# Tuning a minibinder against a DUF222 protein

The target is a DUF222 domain-containing protein from Mycobacteriaceae: MSSDLSIPIPKSTAHQALTCIDALIEEYRRQRPAGGSRTVGDLLEFREAIAQSMRASRDRTARMGAFTLSRISERLTACAQAEVGPAELQAAMWRTAGRLHRWVAEGTAPPPATRPSSSRAPGLR

The starting design is an 87-residue minibinder: MDSLIKYILMIIKKDLKKFLSEEEADKIVKKVEKYLSKYSNSELILDIYPINNIKFKKSGVKSLKDYIKFLGNFLEIVEEKMKKEEQ

The predicted pose of the binder on its target:
Amino acid sequence: MSSDLSIPIPKSTAHQALTCIDALIEEYRRQRPAGGSRTVGDLLEFREAIAQSMRASRDRTARMGAFTLSRISERLTACAQAEVGPAELQAAMWRTAGRLHRWVAEGTAPPPATRPSSSRAPGLR
Amino acid sequence: MDSLIKYILMIIKKDLKKFLSEEEADKIVKKVEKYLSKYSNSELILDIYPINNIKFKKSGVKSLKDYIKFLGNFLEIVEEKMKKEEQ
């Protein structure tokens, strides 16, 4: 794992992600779809990674590695696309992955270019 | 480009590459990108795309022709929902 840029995530947002993941775990355990135990295992792994980051921080933000979050988002997307479980549950997992993707993309975006009159000024080469 | 739209386009490209080359998939993705980039409410797009994609995949038939039809239907739903939001 190369350099893993740390990005700040508000703990309220990280807690919402944990709540969504916990609801998915509970529903997968309740419904017991074929192949669901592997999905639950993956969700528990993702849950623990986020929870550890929140416990490590003493302020209102958790700091998480951009690469780590990106891999979690990719794995959640793959889990949702494995066609395991009801469509609504898979869609919820997919939406969670999309929000993680957004956090990574926005947390690693180059700083806005200094006020060129257009948005085409390069902020990064 | 909005990061949620970029995410959805990445998924569309992955699905298209099951049938198409990288270059062919990119051409379709660019058309979808142009269409979706008109809208500012990317959260609404993320609410619409996943459930419809998953229901499409669970319906059985998954040819390229079927997937293109699904994309067209998805874009129509987006247009309808965005039109209502603008009222």

The site is mostly helical. Target W94 offers a broad aromatic surface among the small residues A87, A91, A97 and G98, while target R95, R99 and R102 form a positively charged stretch. The binder meets this surface with helices 1 and 3.

All structures and binding effects here are a model's informed guesses, not measurements. Each mutant is made from the incumbent, the best design so far, and compared with it.

## The arginines and the tryptophan

The first mutant combines D15E, E43Y and K62I, and is predicted to bind far less tightly than the starting design. Binder E43 originally forms salt bridges with target R99 and R102, whereas D15 only grazes target Q81 and loop residue K62 has no regular partner. The mutant has no reliable placement on the target. Losing the charge at 43 is a plausible cause, though the mutations are not separated.

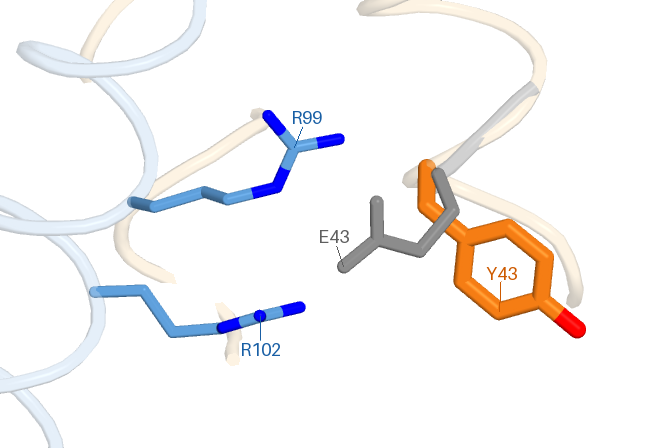
E43Y on the earlier design's pose, with the old side chain gray, the new one orange, and target R99 and R102 blue. Throughout, dashed lines are the polar contacts of just the one model drawn; only those that persist from model to model count as bonds in the text.

In the model, Y7R with I54E appears to compromise binding severely. The incumbent's Y7 hydrogen-bonds to target T77 and W94 and lies against W94, A97, G98 and H101. Its I54 covers target A87, Q90, A91 and W94. No convincing complex emerges, perhaps because both mutations put charges where they would be costly to bury.

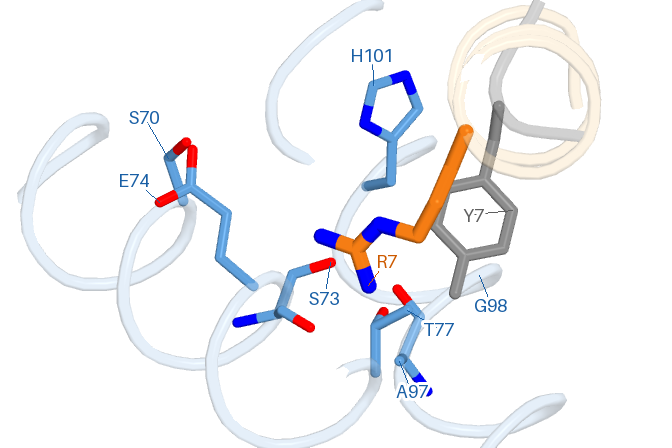
Y7R overlaid on the earlier pose, near target T77, A97, G98 and H101.

For E43W alone, predicted binding is much lower, and the binder's position becomes uncertain. Tryptophan is bulky and neutral, so it cannot replace the salt bridges to target R99 and R102. Aromatic rings can stack against arginine, but this spot seems to prefer an acid.

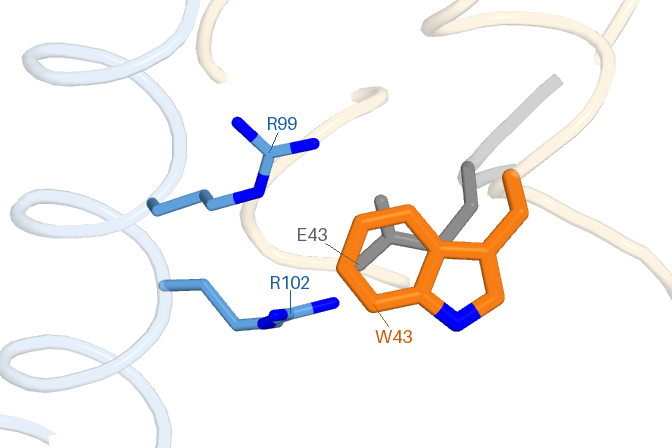
E43W overlaid on the earlier pose, beside target R99 and R102.

Computed against the incumbent, D15A with I54W and K57R is strongly negative for binding. Binder D15 and K57 only brush the target around Q81, while I54 sits directly on target A87, A91 and W94. A tryptophan may be too large there, although no dependable structure is available to show it.

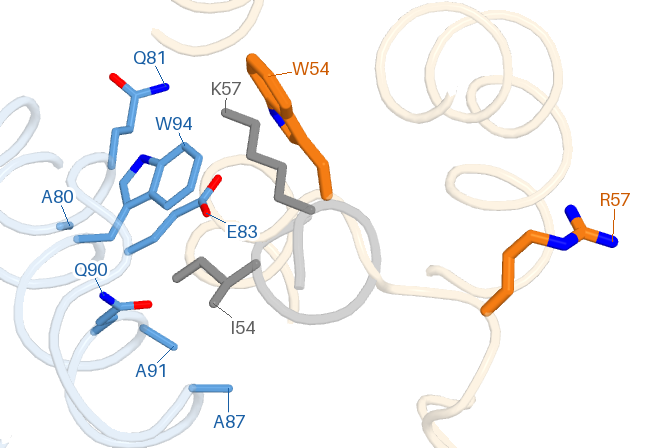
I54W and K57R overlaid on the earlier pose, with target Q81, E83, A87, Q90, A91 and W94.

## Along helices 1 and 3

The L4M mutant is predicted to bind far less tightly than the incumbent. Binder L4 rests on target G98 and R102, and with methionine the model finds no clear binding mode. Glycine leaves a shallow hollow on a helix, which branched leucine may fill better than a longer, more flexible chain.

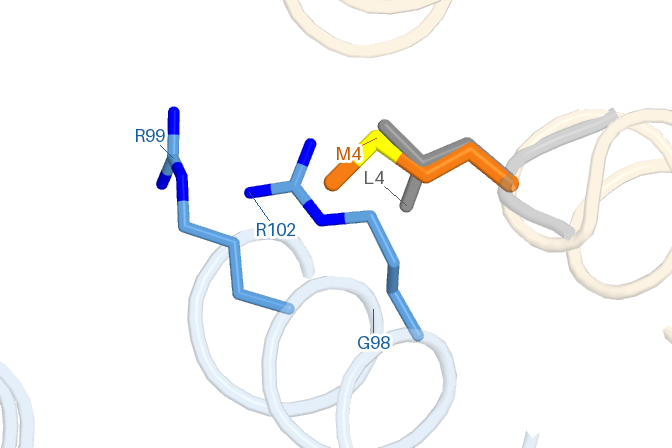
L4M overlaid on the earlier pose, against target G98, R99 and R102.

According to the prediction, S3N, K55E and K58R together weaken binding greatly. Beforehand, binder S3 touches target R102, K58 touches target A87, and K55 skims target A87 and E88. The mutant's contacts cannot be trusted. An acid at 55 might repel target E88, but the cause is unresolved.

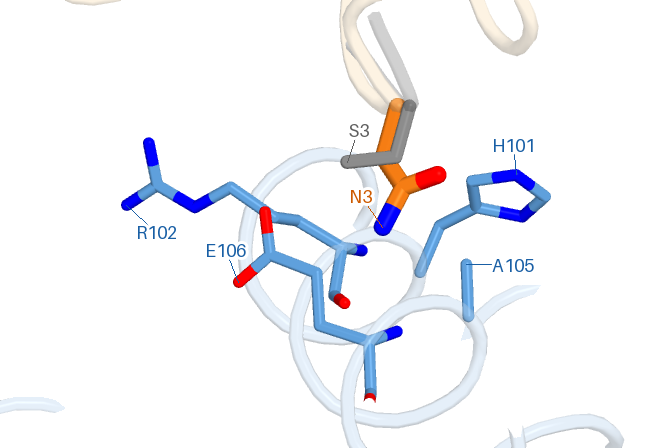
S3N overlaid on the earlier pose, near target H101, R102, A105 and E106.

For D15S with Y49S and K58T, expected binding is far lower, with no well-defined complex. All three side chains shrink. Serine at 49 probably cannot cover target W94 as tyrosine does, and threonine at 58 may fall short of target A87. Binder D15 has little contact to lose.

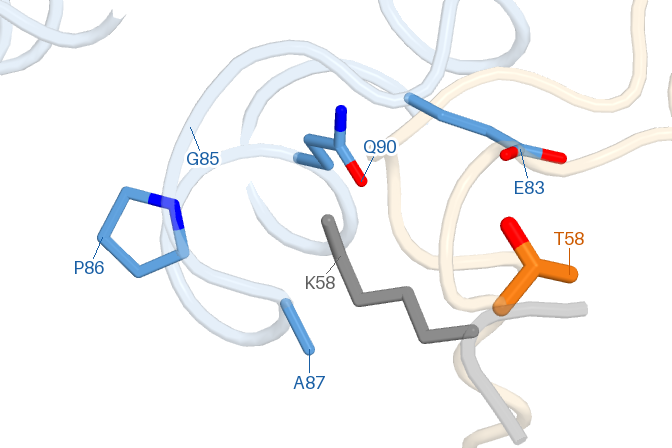
K58T overlaid on the earlier pose, near target E83, A87 and Q90.

Modelled against the incumbent, L4A with Y7T and D47E is heavily unfavorable, and its placement is unreliable. Binder D47 has only glancing contact with target R95 and R99, so suspicion falls on helix 1, where shorter side chains would uncover target G98. The starting design remains the incumbent.

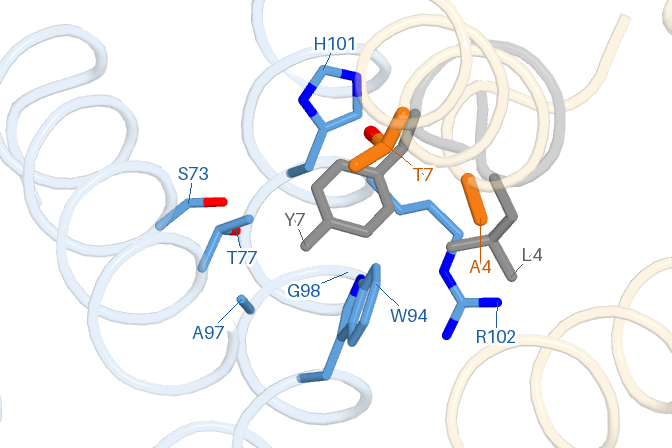
Y7T and L4A overlaid on the earlier pose, with target T77, W94, G98, H101 and R102.

## The middle of the interface

The mutant carrying K14S, E43D and P50V is predicted to bind more tightly, and becomes the incumbent. Binder position 14 still just grazes target Q81, and D43 keeps the salt bridges to target R99 and R102. V50 retains proline's contacts with target A91 and W94 and adds R95. Binder D47 gains a salt bridge to target R95, while N53 eases off target W94 and I54 off target A87. Valine restores a backbone NH and may let helix 3 settle differently, but credit belongs to the set.

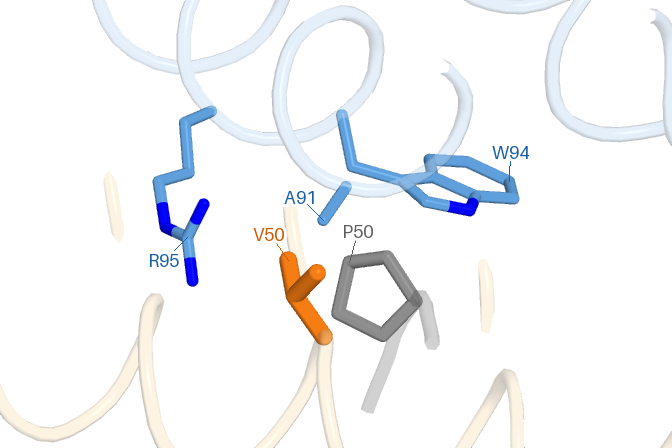
P50V against target A91, W94 and R95.

In the model, S3A with Y7F and N53R appears to compromise binding. A3 keeps its contact with target R102 but loses E106, and F7 preserves the ring packing without the hydrogen bond to target T77. Binder R53 gains contact with target W94, and both it and K57 pair with target E83. However, binder D43 and D47 let go of target R99, and L46 leaves target R95. New salt bridges need not repay what is lost elsewhere.

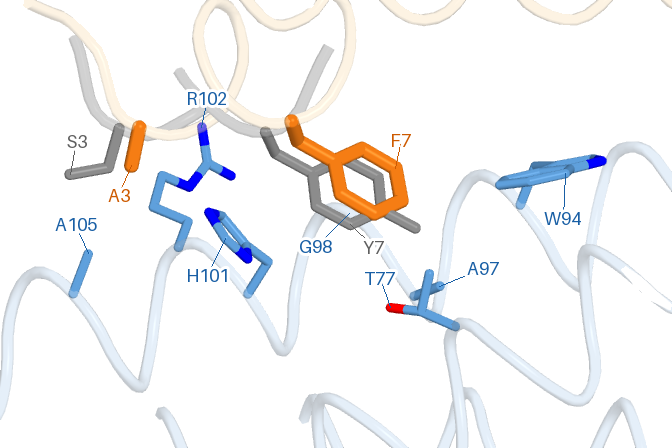
Y7F and S3A with target T77, W94, H101 and R102.

For M10H with S37M and V50W, predicted binding is much lower, with no credible arrangement of the pair. In the incumbent, M10 leans on target H101, S37 makes no lasting contact, and V50 fits against target A91, W94 and R95. Crowding by tryptophan is a reasonable guess, though histidine at 10 could also matter.

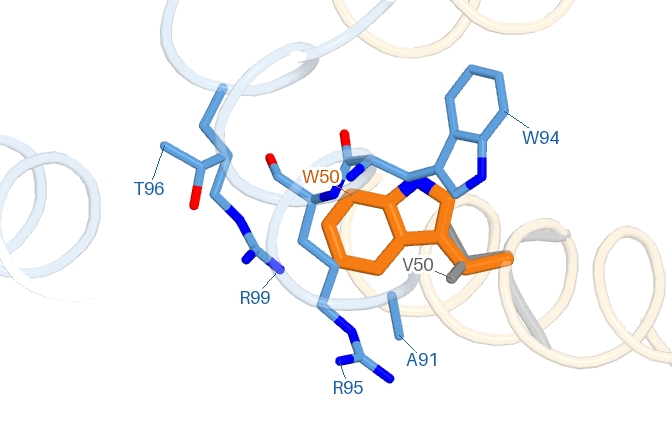
V50W overlaid on the earlier pose, against target A91, W94 and R95.

## The start of helix 1

Computed against the incumbent, L4V with K34E and E79K is negative for binding. Binder positions 34 and 79 have no consistent target contact before or after. V4 still touches target R102 but no longer reaches G98, and binder D43 loses its bridge to target R99. Together with L4M, this suggests that leucine's particular shape matters.

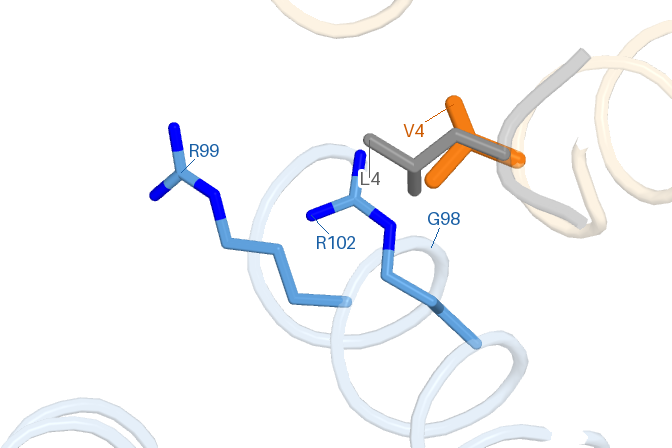
L4V beside target G98, R99 and R102.

The S3P mutant is predicted to bind more tightly than the incumbent, and replaces it. Proline keeps the contact with target R102 and trades E106 for A105. It is well tolerated in a helix's first turn, where it may stiffen the backbone while offering a nonpolar surface. The gain comes even though binder Y7 stops resting on target W94 and D43 loses its bridge to target R99.

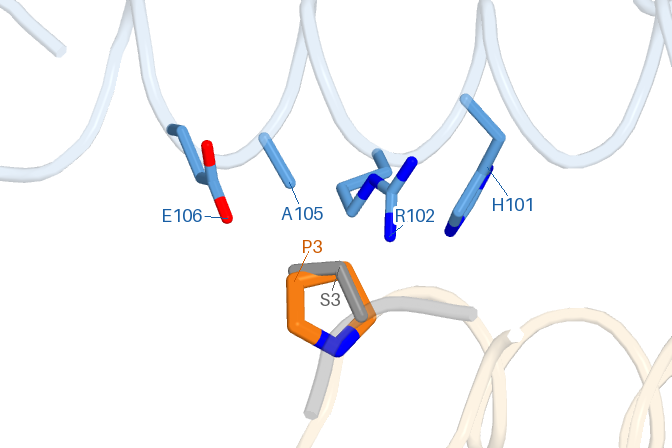
S3P with target H101, R102, A105 and E106.

## Around target W94 and H101

By prediction, Y7F with N53R and I54V appears to damage binding severely. F7 regains contact with target W94 but cannot hydrogen-bond to T77. V54 exchanges target W94 for A87, and R53 merely brushes target E83 and W94, although binder K57 bridges to E83. The missing hydroxyl may contribute, but these shifts do not clearly explain so large a drop.

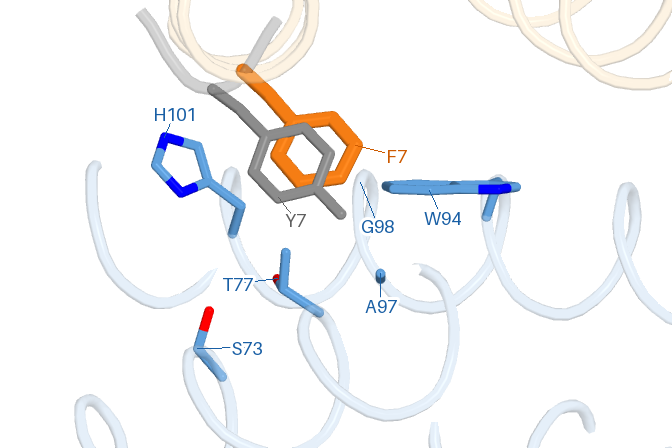
Y7F among target T77, W94, A97, G98 and H101.

For Y7F with D43Q and L46I, modelled binding is far lower, and the geometry is uncertain. The mutations remove the hydroxyl that bonds to target T77, neutralize the acid paired with target R102, and reshape the side chain lying on target R95. Any of these could be responsible.

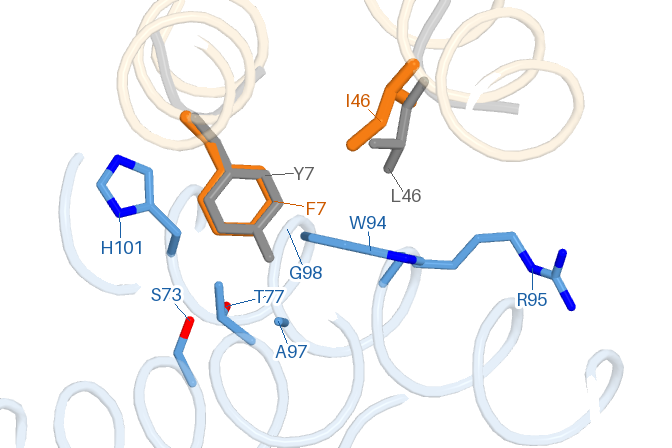
Y7F and L46I overlaid on the earlier pose, with target T77, W94, R95 and H101.

Computed against the incumbent, K6D with I54V is positive for binding, and both mutations are kept. Where binder K6 hardly reaches target H101, D6 hydrogen-bonds to it. V54 holds target Q90, A91 and W94 and adds A87. Binder N53 and K57 close onto target W94 as I11 leaves it. The smaller valine may let helix 3 sit closer, but I54V also appears in a much poorer mutant, so its own contribution is unknown.

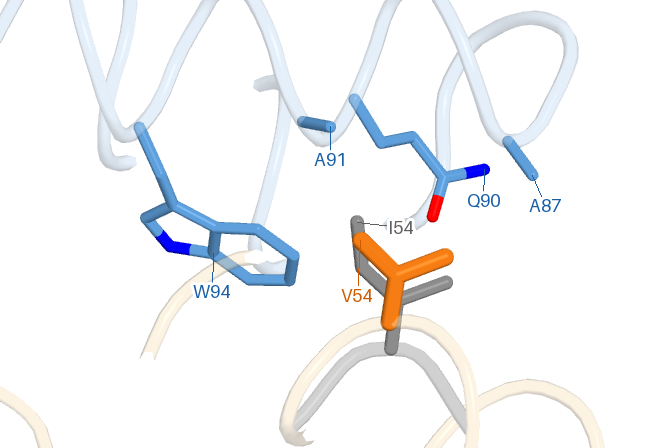
I54V against target A87, Q90, A91 and W94.

## The whole interface

The best design carries S3P, K6D, K14S, E43D, P50V and I54V. Its interface is modelled with confidence, and it is predicted to bind far better than the start.

Its sequence is: MDPLIDYILMIIKSDLKKFLSEEEADKIVKKVEKYLSKYSNSDLILDIYVINNVKFKKSGVKSLKDYIKFLGNFLEIVEEKMKKEEQ

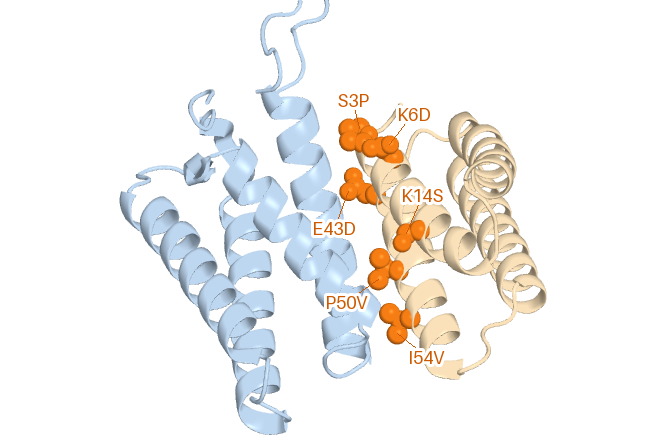
The final complex, with the target pale blue, the binder pale orange, and side chains that differ from the start as orange spheres.

On binder helix 1, the predictions favor proline at 3, leucine at 4 over target G98, and tyrosine at 7, whose ring lies along the target helix while its hydroxyl reaches T77. Aspartate at 6 suits target H101, though it is never tested alone.

On helix 3, they favor acids at 43 and 47 facing target R95, R99 and R102, and compact nonpolar residues at 50 and 54 against target A91 and W94.

The clearest things to avoid are methionine at 4 and tryptophan at 43. Combined mutants also argue, less directly, against shortening L4, removing the Y7 hydroxyl, neutralizing 43, placing arginine at 53 or a charge at 54, and putting tryptophan at 50 or 54.